The target is a thioredoxin-like fold domain-containing protein from unclassified Paracoccaceae.

Target sequence: MRKLIQTTVTAVMIATAQASAAYELIMVEQQGCHYCERWKEEIGPIYPKTDVGMFAPIRMVDITNVDSTPEIAAAVVFTPTFIITDGERELTRMEGYMSEDFFWGVLEMILERETEFKATGR

Starting nanobody, numbered sequentially along the chain: QVQLQESGGGLVQAGGSLRLSCAASGGTISRYLVGWFRQAPGKEREFVAASLPTDRVTYYADSVRGRFTISRDNAKNTVYLEMNSLKPEDTAVYYCAAISRLILMVDSPSIWDFWGQGTQVTVSS

Predicted structure:
């Protein structure tokens, strides 16, 4: 007497939600910060127009508000400090500002290492 | 931790050229910000040049811009400083430096974690 047992296999589907990371660049600044003002003059107007700036939009945070900014993982001791987040947590940071070329070079390197960002023309 | 060793210093006539080398061991130099500093007798250590972990972006002190070139050879785990149009005021001990943290105030000696022992460059008139 052959019993056909139909076994219902409950496949546990691990939902692979591909959430798009909402990357941000947090600039921690303060009033009277000389290099913060240089950044705003030299980079600020063009940043949102670049591929980098569209990939990781900038958000300004005053240094007095660091403790109330949950994405920021550690104390900030330089202004400006630029913190790359995935929208929830800090991935890495770069501290200070000296020149435009150094800023873009370091930021592009961070994004290539830590995200799916691909620089145009590579 | 990375260790750095400079070489290639020496005596050169004003207007001459010299290339310094900085050999890295115990770490992969392509992962570091690298820089050159110099110190003349009785003076503070001063910034000369810096390069990103890639060799696409460099920064120079005004006193050497256009005369000196920092470069890398990642296959040899080595950083170079090519010095052209040398002047007596370039006479100093030259130091190679590295840091893995992304601190962009590269002209400050205090941010650099790893230093070589230095190599003497003497430019005679």
């Amino acid at each position: 007497m052959r019993k056909l047992i139909q076994t219902t296999v409950t496949a546990v589907m691990i939902a692979t939600a591909q959430a798009s990371a909402a990357y941000e660049l947090i600039m921690v600044e303060q009033q009277g910060c000389h290099y913060c003002e240089r950044w705003k003059e030299e980079i600020g107007p063009i940043y949102p127009k670049t591929d980098v700036g569209m990939f990781a939009p900038i958000r300004m945070v005053d240094i007095t508000n660091v403790d109330s900014t949950p994405e920021i993982a550690a104390a900030v001791v330089f202004t400006p400090t630029f913190i790359i987040t995935d929208g929830e947590r800090e991935l890495t940071r770069m501290e200070g500002y000296m020149s435009e070329d150094f800023f873009w070079g370091v930021l592009e390197m961070i994004l290539e290492r830590e995200t799916e960002f691909k620089a145009t023309g590579r | 931790q990375v260790q750095l060793q400079e070489s290639g210093g020496g005596l050169v006539q004003a207007g001459g050229s010299l290339r310094l080398s900085c050999a890295a061991s115990g770490g992969t130099i392509s992962r570091y910000l690298v820089g050159w500093f110099r110190q003349a007798p009785g003076k503070e250590r001063e910034f000369v040049a810096a390069s990103l972990p890639t060799d696409r972006v460099t920064y120079y002190a005004d006193s050497v811009r256009g005369r000196f070139t920092i470069s890398r050879d990642n296959a040899k785990n080595t950083v170079y400083l090519e010095m052209n149009s040398l002047k007596p005021e370039d006479t100093a001990v030259y130091y190679c430096a590295a840091i893995s943290r992304l601190i962009l105030m590269v002209d400050s000696p205090s941010i650099w974690d790893f230093w070589g022992q230095g190599t003497q460059v003497t430019v005679s008139s």

All structures and outcomes here are computed predictions, with no experimental check.

## Variant 1

What happens when the starting binder takes A50H and L52V in CDR2 and R101K in CDR3?

Prediction: A large loss, with no reliable pose. Originally, A50 grazes target F102, L52 rests on target F102, G105 and V106, and R101 forms a salt bridge with target E95. Histidine may crowd the site or valine fall short of it, but the substitutions cannot be judged separately.

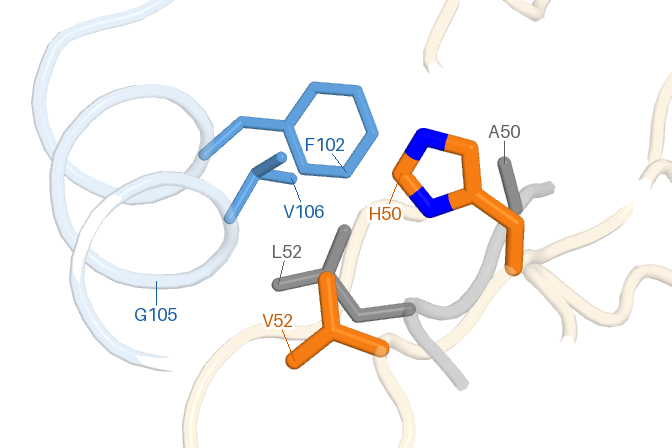
L52V and A50H near target F102, G105 and V106, with old side chains gray, new ones orange and target residues blue. Throughout, dashed lines are the polar contacts of just the one model drawn; the description keeps to bonds found in a majority of the models.

## Variant 2

How do P53S in CDR2 and I103S in CDR3 fare?

Prediction: The effect is positive, and this becomes the baseline. Both serines make lighter contact than their predecessors, with target M109 and E95 respectively. Binder L52 shifts from target G105 to M109, binder L102 leaves M109, and binder L104 adds target M94 and Y97. Smaller residues may let the loops settle differently.

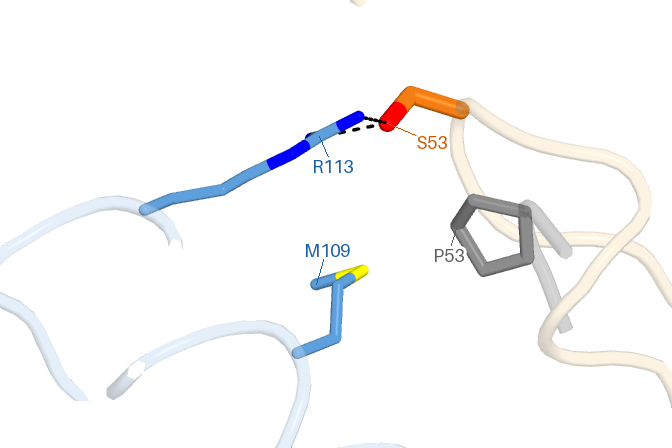
P53S beside target M109 and R113.

## Variant 3

What does R56K in CDR2 do?

Prediction: Essentially no change, so R56 stays. The arginine forms a salt bridge with target E112, while lysine has no lasting contact. That bridge appears to contribute little.

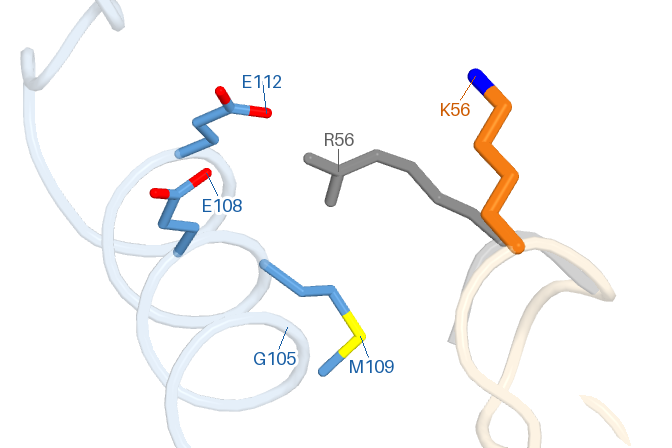
R56K near target E108, M109 and E112.

## Variant 4

What follows from L104E and D107S in CDR3?

Prediction: Binding is predicted to diminish sharply, and no dependable pose emerges. Binder L104 normally nestles among target M94, G96, Y97, F102, F103 and V106, with a backbone hydrogen bond to E95. Binder D107 touches target M98. A charge in the leucine's nonpolar pocket is the likelier problem, though it is not tested alone.

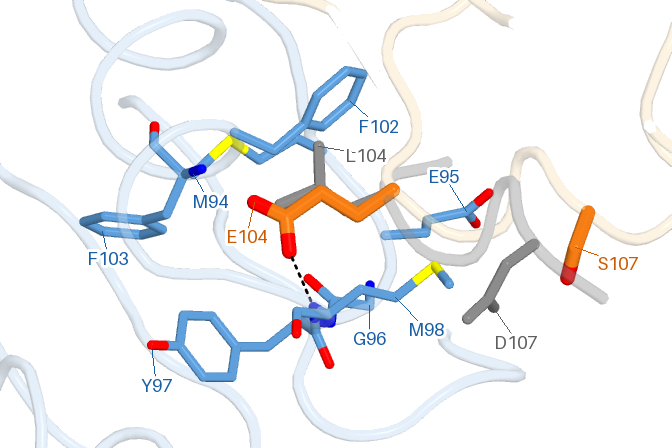
L104E and D107S with target M94, Y97, M98, F102 and F103.

## Variant 5

What about S53T and R56N in CDR2, with S103P in CDR3?

Prediction: The effect is strongly negative. T53 packs against target M109, N56 gives up the bridge to target E112, and P103 brushes target F102 and V106 instead of E95. Despite some new contacts elsewhere, binder R101 loses target E95 and binder L102 loses target M94. Since the E112 bridge looks dispensable, proline distorting CDR3 is a plausible cause.

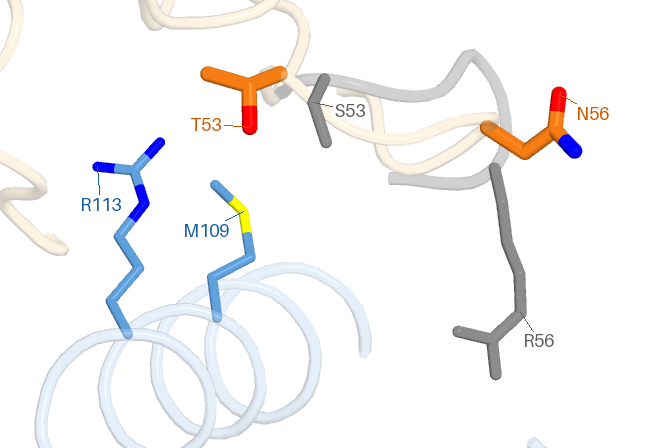
R56N and S53T near target M109 and R113, with the old binder laid onto the new pose.

## Variant 6

How does L102K in CDR3 affect the binder?

Prediction: A large loss. Lysine keeps the leucine's contacts with target M94 and I110 and its backbone hydrogen bond to E95, but drops target V106. Binder R56 also loses its salt bridge. The cost probably comes from placing a charge against nonpolar side chains.

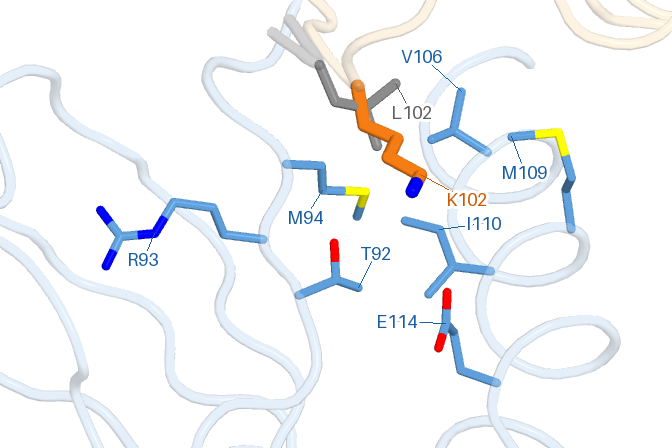
L102K among target M94, V106, M109 and I110.

## Variant 7

What results from Y59N in CDR2 plus S103R and V106D in CDR3?

Prediction: A steep loss, leaving the pose uncertain. In the baseline, binder Y59 and V106 both cover target M98 and F102, while S103 skims target E95. Asparagine and aspartate are likely poor partners for that greasy patch, although arginine's role is unresolved.

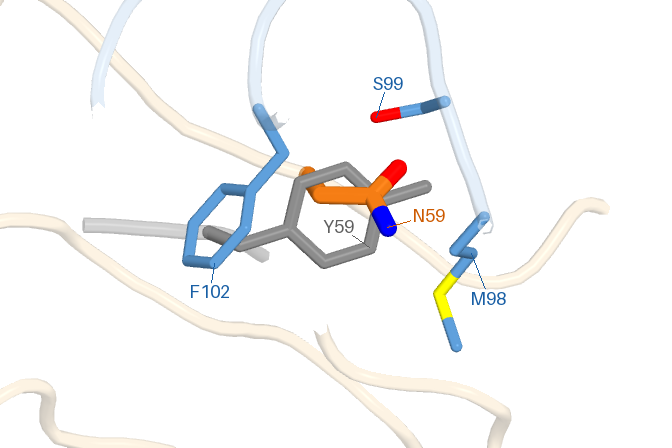
Y59N beside target M98, S99 and F102.

## Variant 8

What does L102I in CDR3 bring?

Prediction: It is predicted to boost binding and joins the baseline. Like lysine, isoleucine keeps target M94, I110 and the E95 backbone bond while dropping target V106, so the contacts do not explain the gain. Isoleucine is uncharged, however, and its branched side chain may favor the extended backbone that pairs with the target strand.

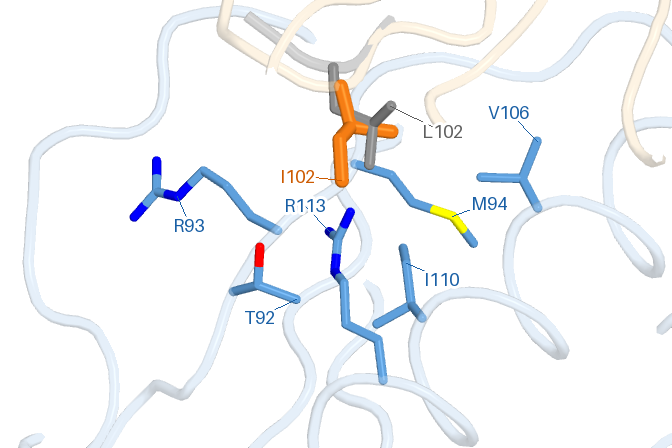
L102I among target M94, V106 and I110.

## Variant 9

How do V57L and Y59F in CDR2 perform alongside D107W in CDR3?

Prediction: Together they give a large loss. L57 retains target G105 and M109 but loses the valine's contacts with target F102 and V106. F59 keeps target F102 but loses M98, while W107 touches both. A baseline hydrogen bond from binder S53 to target R113 also disappears. Added nonpolar bulk may spoil the fit.

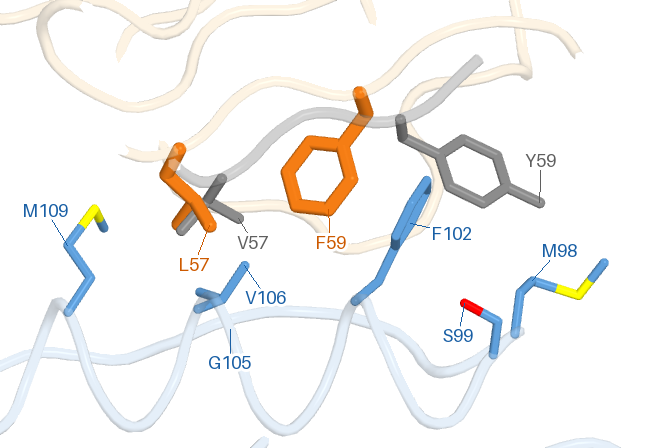
V57L and Y59F facing target M98, F102, G105, V106 and M109.

## Variant 10

What is the effect of V57W in CDR2 with I102Y and V106I in CDR3?

Prediction: Strongly negative. W57 moves to target D101 and W104, keeping only G105. Y102 adds target T92, V106 and M109 and a hydrogen bond to R113, and I106 adds target M98. Yet binder R101 loses its salt bridge, and binder M105 leaves target Y35 and M98. The larger residues seem to win local contacts by displacing their neighbors.

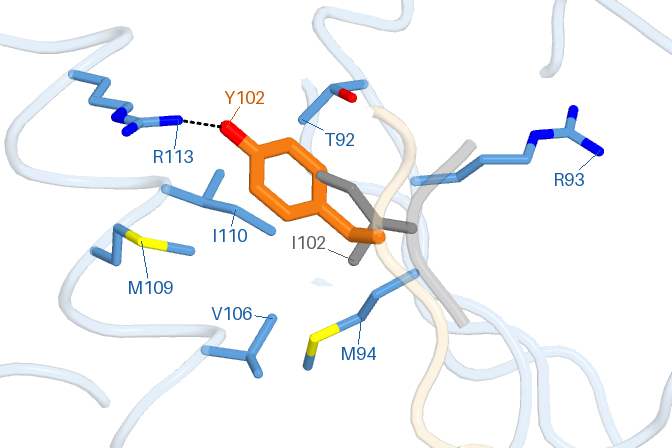
I102Y near target T92, M94, I110 and R113.

## Variant 11

What comes of Y59K in CDR2 and L104Y in CDR3?

Prediction: The loss is severe, with no trustworthy pose. Lysine replaces a ring lying on target M98 and F102, and tyrosine may be too large for the leucine's pocket between target M94 and F103. Either could be responsible.

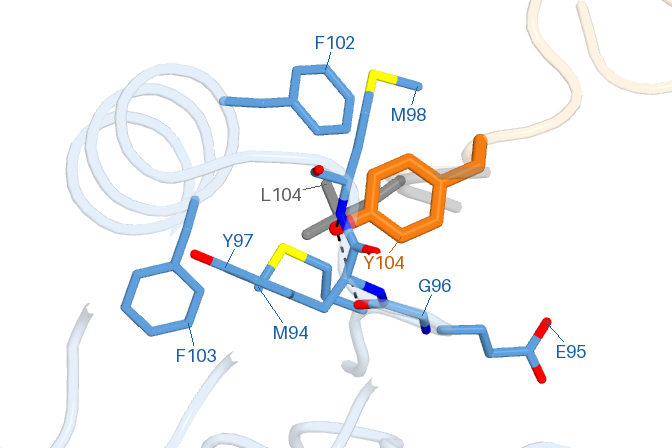
L104Y among target M94, Y97, F102 and F103.

## Variant 12

What does L104P in CDR3 do on its own?

Prediction: It is expected to diminish binding greatly, and the pose becomes unreliable. Proline cannot reach as far into the pocket as leucine, and it lacks a backbone NH. It may therefore disrupt both the packing and the backbone pairing with target E95.

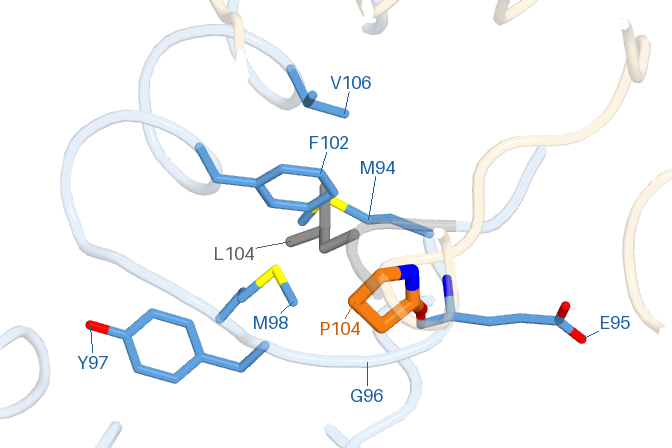
L104P near target M94, E95, G96 and F102.

## Variant 13

How does R31K in CDR1 fare with L52M and S53K in CDR2?

Prediction: A gain, and all three enter the baseline. Neither residue at binder position 31 holds a target contact. M52 covers target F102, V106 and M109 just as leucine does, while K53 trades the hydrogen bond to target R113 for glancing contact with M109 and R113. Flexible methionine may fit the helix better, but the contacts reveal no clear cause.

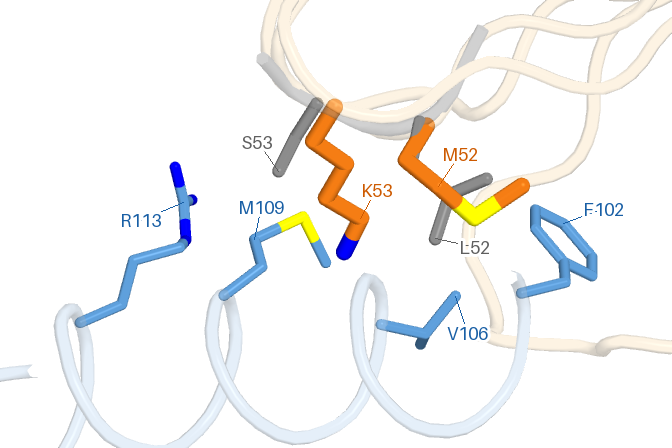
L52M and S53K beside target F102, V106, M109 and R113.

## Variant 14

What do L33Q in CDR1 and I99T in CDR3 change?

Prediction: The effect is neutral, and the baseline stands. Neither position contacts the target consistently before or after, which probably explains why polar residues are tolerated. Binder V57 loses target M109 at no evident cost.

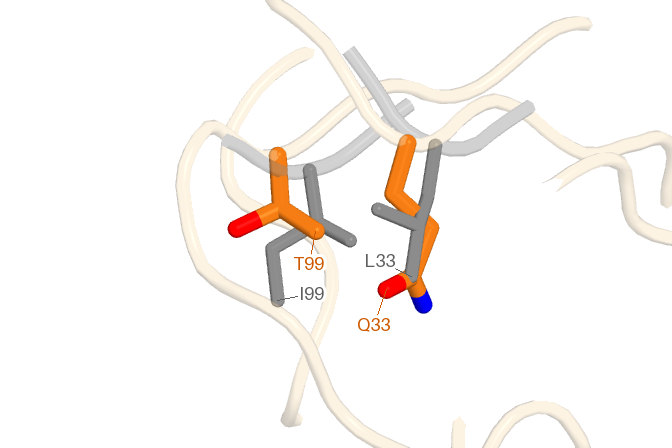
L33Q and I99T, with no target residue close enough to be drawn.

## Variant 15

What happens with M52F in CDR2 and S103N in CDR3?

Prediction: A loss, so neither is kept. F52 touches the same target residues as methionine, and N103 turns the serine's light contact with target E95 into packing and a hydrogen bond. However, binder M105 loses target F78, and binder R56 comes near the like-charged target R122. These shifts may outweigh the new bond.

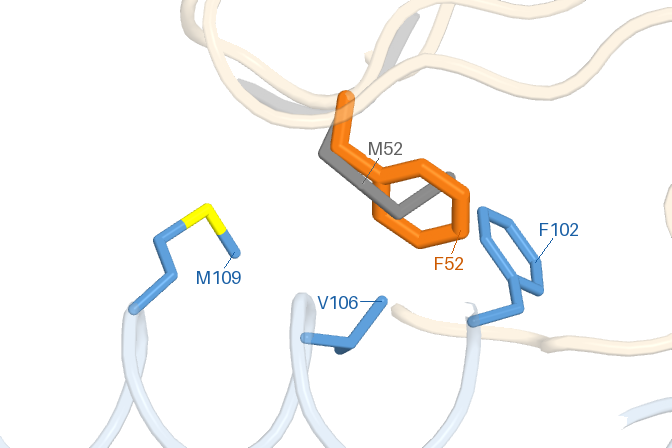
M52F against target F102, V106 and M109.

## What this target wants

The best design is variant 13, which carries R31K, L52M, P53K, L102I and I103S. It has a confidently modelled interface and a large predicted gain over the start.

Final sequence: QVQLQESGGGLVQAGGSLRLSCAASGGTISKYLVGWFRQAPGKEREFVAASMKTDRVTYYADSVRGRFTISRDNAKNTVYLEMNSLKPEDTAVYYCAAISRISLMVDSPSIWDFWGQGTQVTVSS

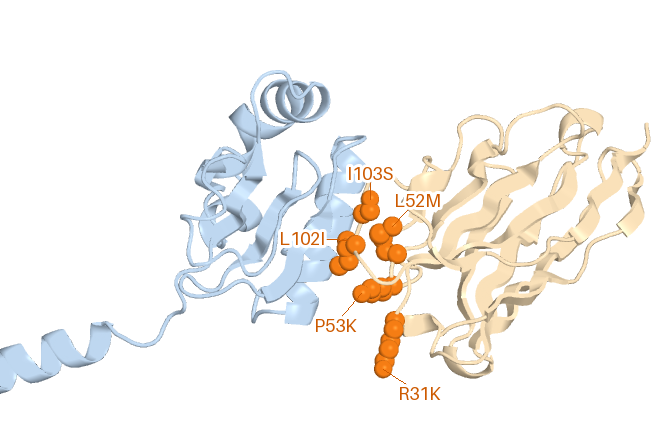
The final complex, with the target pale blue, the binder pale orange and side chains that differ from the start as orange spheres.

The predictions favor a CDR3 whose backbone pairs with target E95 through binder positions 102 and 104. Position 102 does best with isoleucine against target M94 and I110, and position 104 with leucine in the pocket lined by target M94, Y97, F102, F103 and V106. A small serine suits the position between them. Binder R101 bridges to target E95, while binder M105, V106 and D107 extend the contact across target Y35, F78, M98 and F102.

In CDR2, the favored arrangement has medium-sized nonpolar residues, M52 and V57, on the target helix from F102 to M109, with Y59 covering target M98 and F102. Binder positions 33, 56 and 99 appear more forgiving.

The predictions most directly disfavor lysine at binder position 102 and proline at 104. Combined substitutions also suggest avoiding charge at 59, 104 and 106, proline at 103, and extra bulk at 52, 57, 102 and 104. A close nonpolar fit around intact backbone pairing appears to matter more than added hydrogen bonds.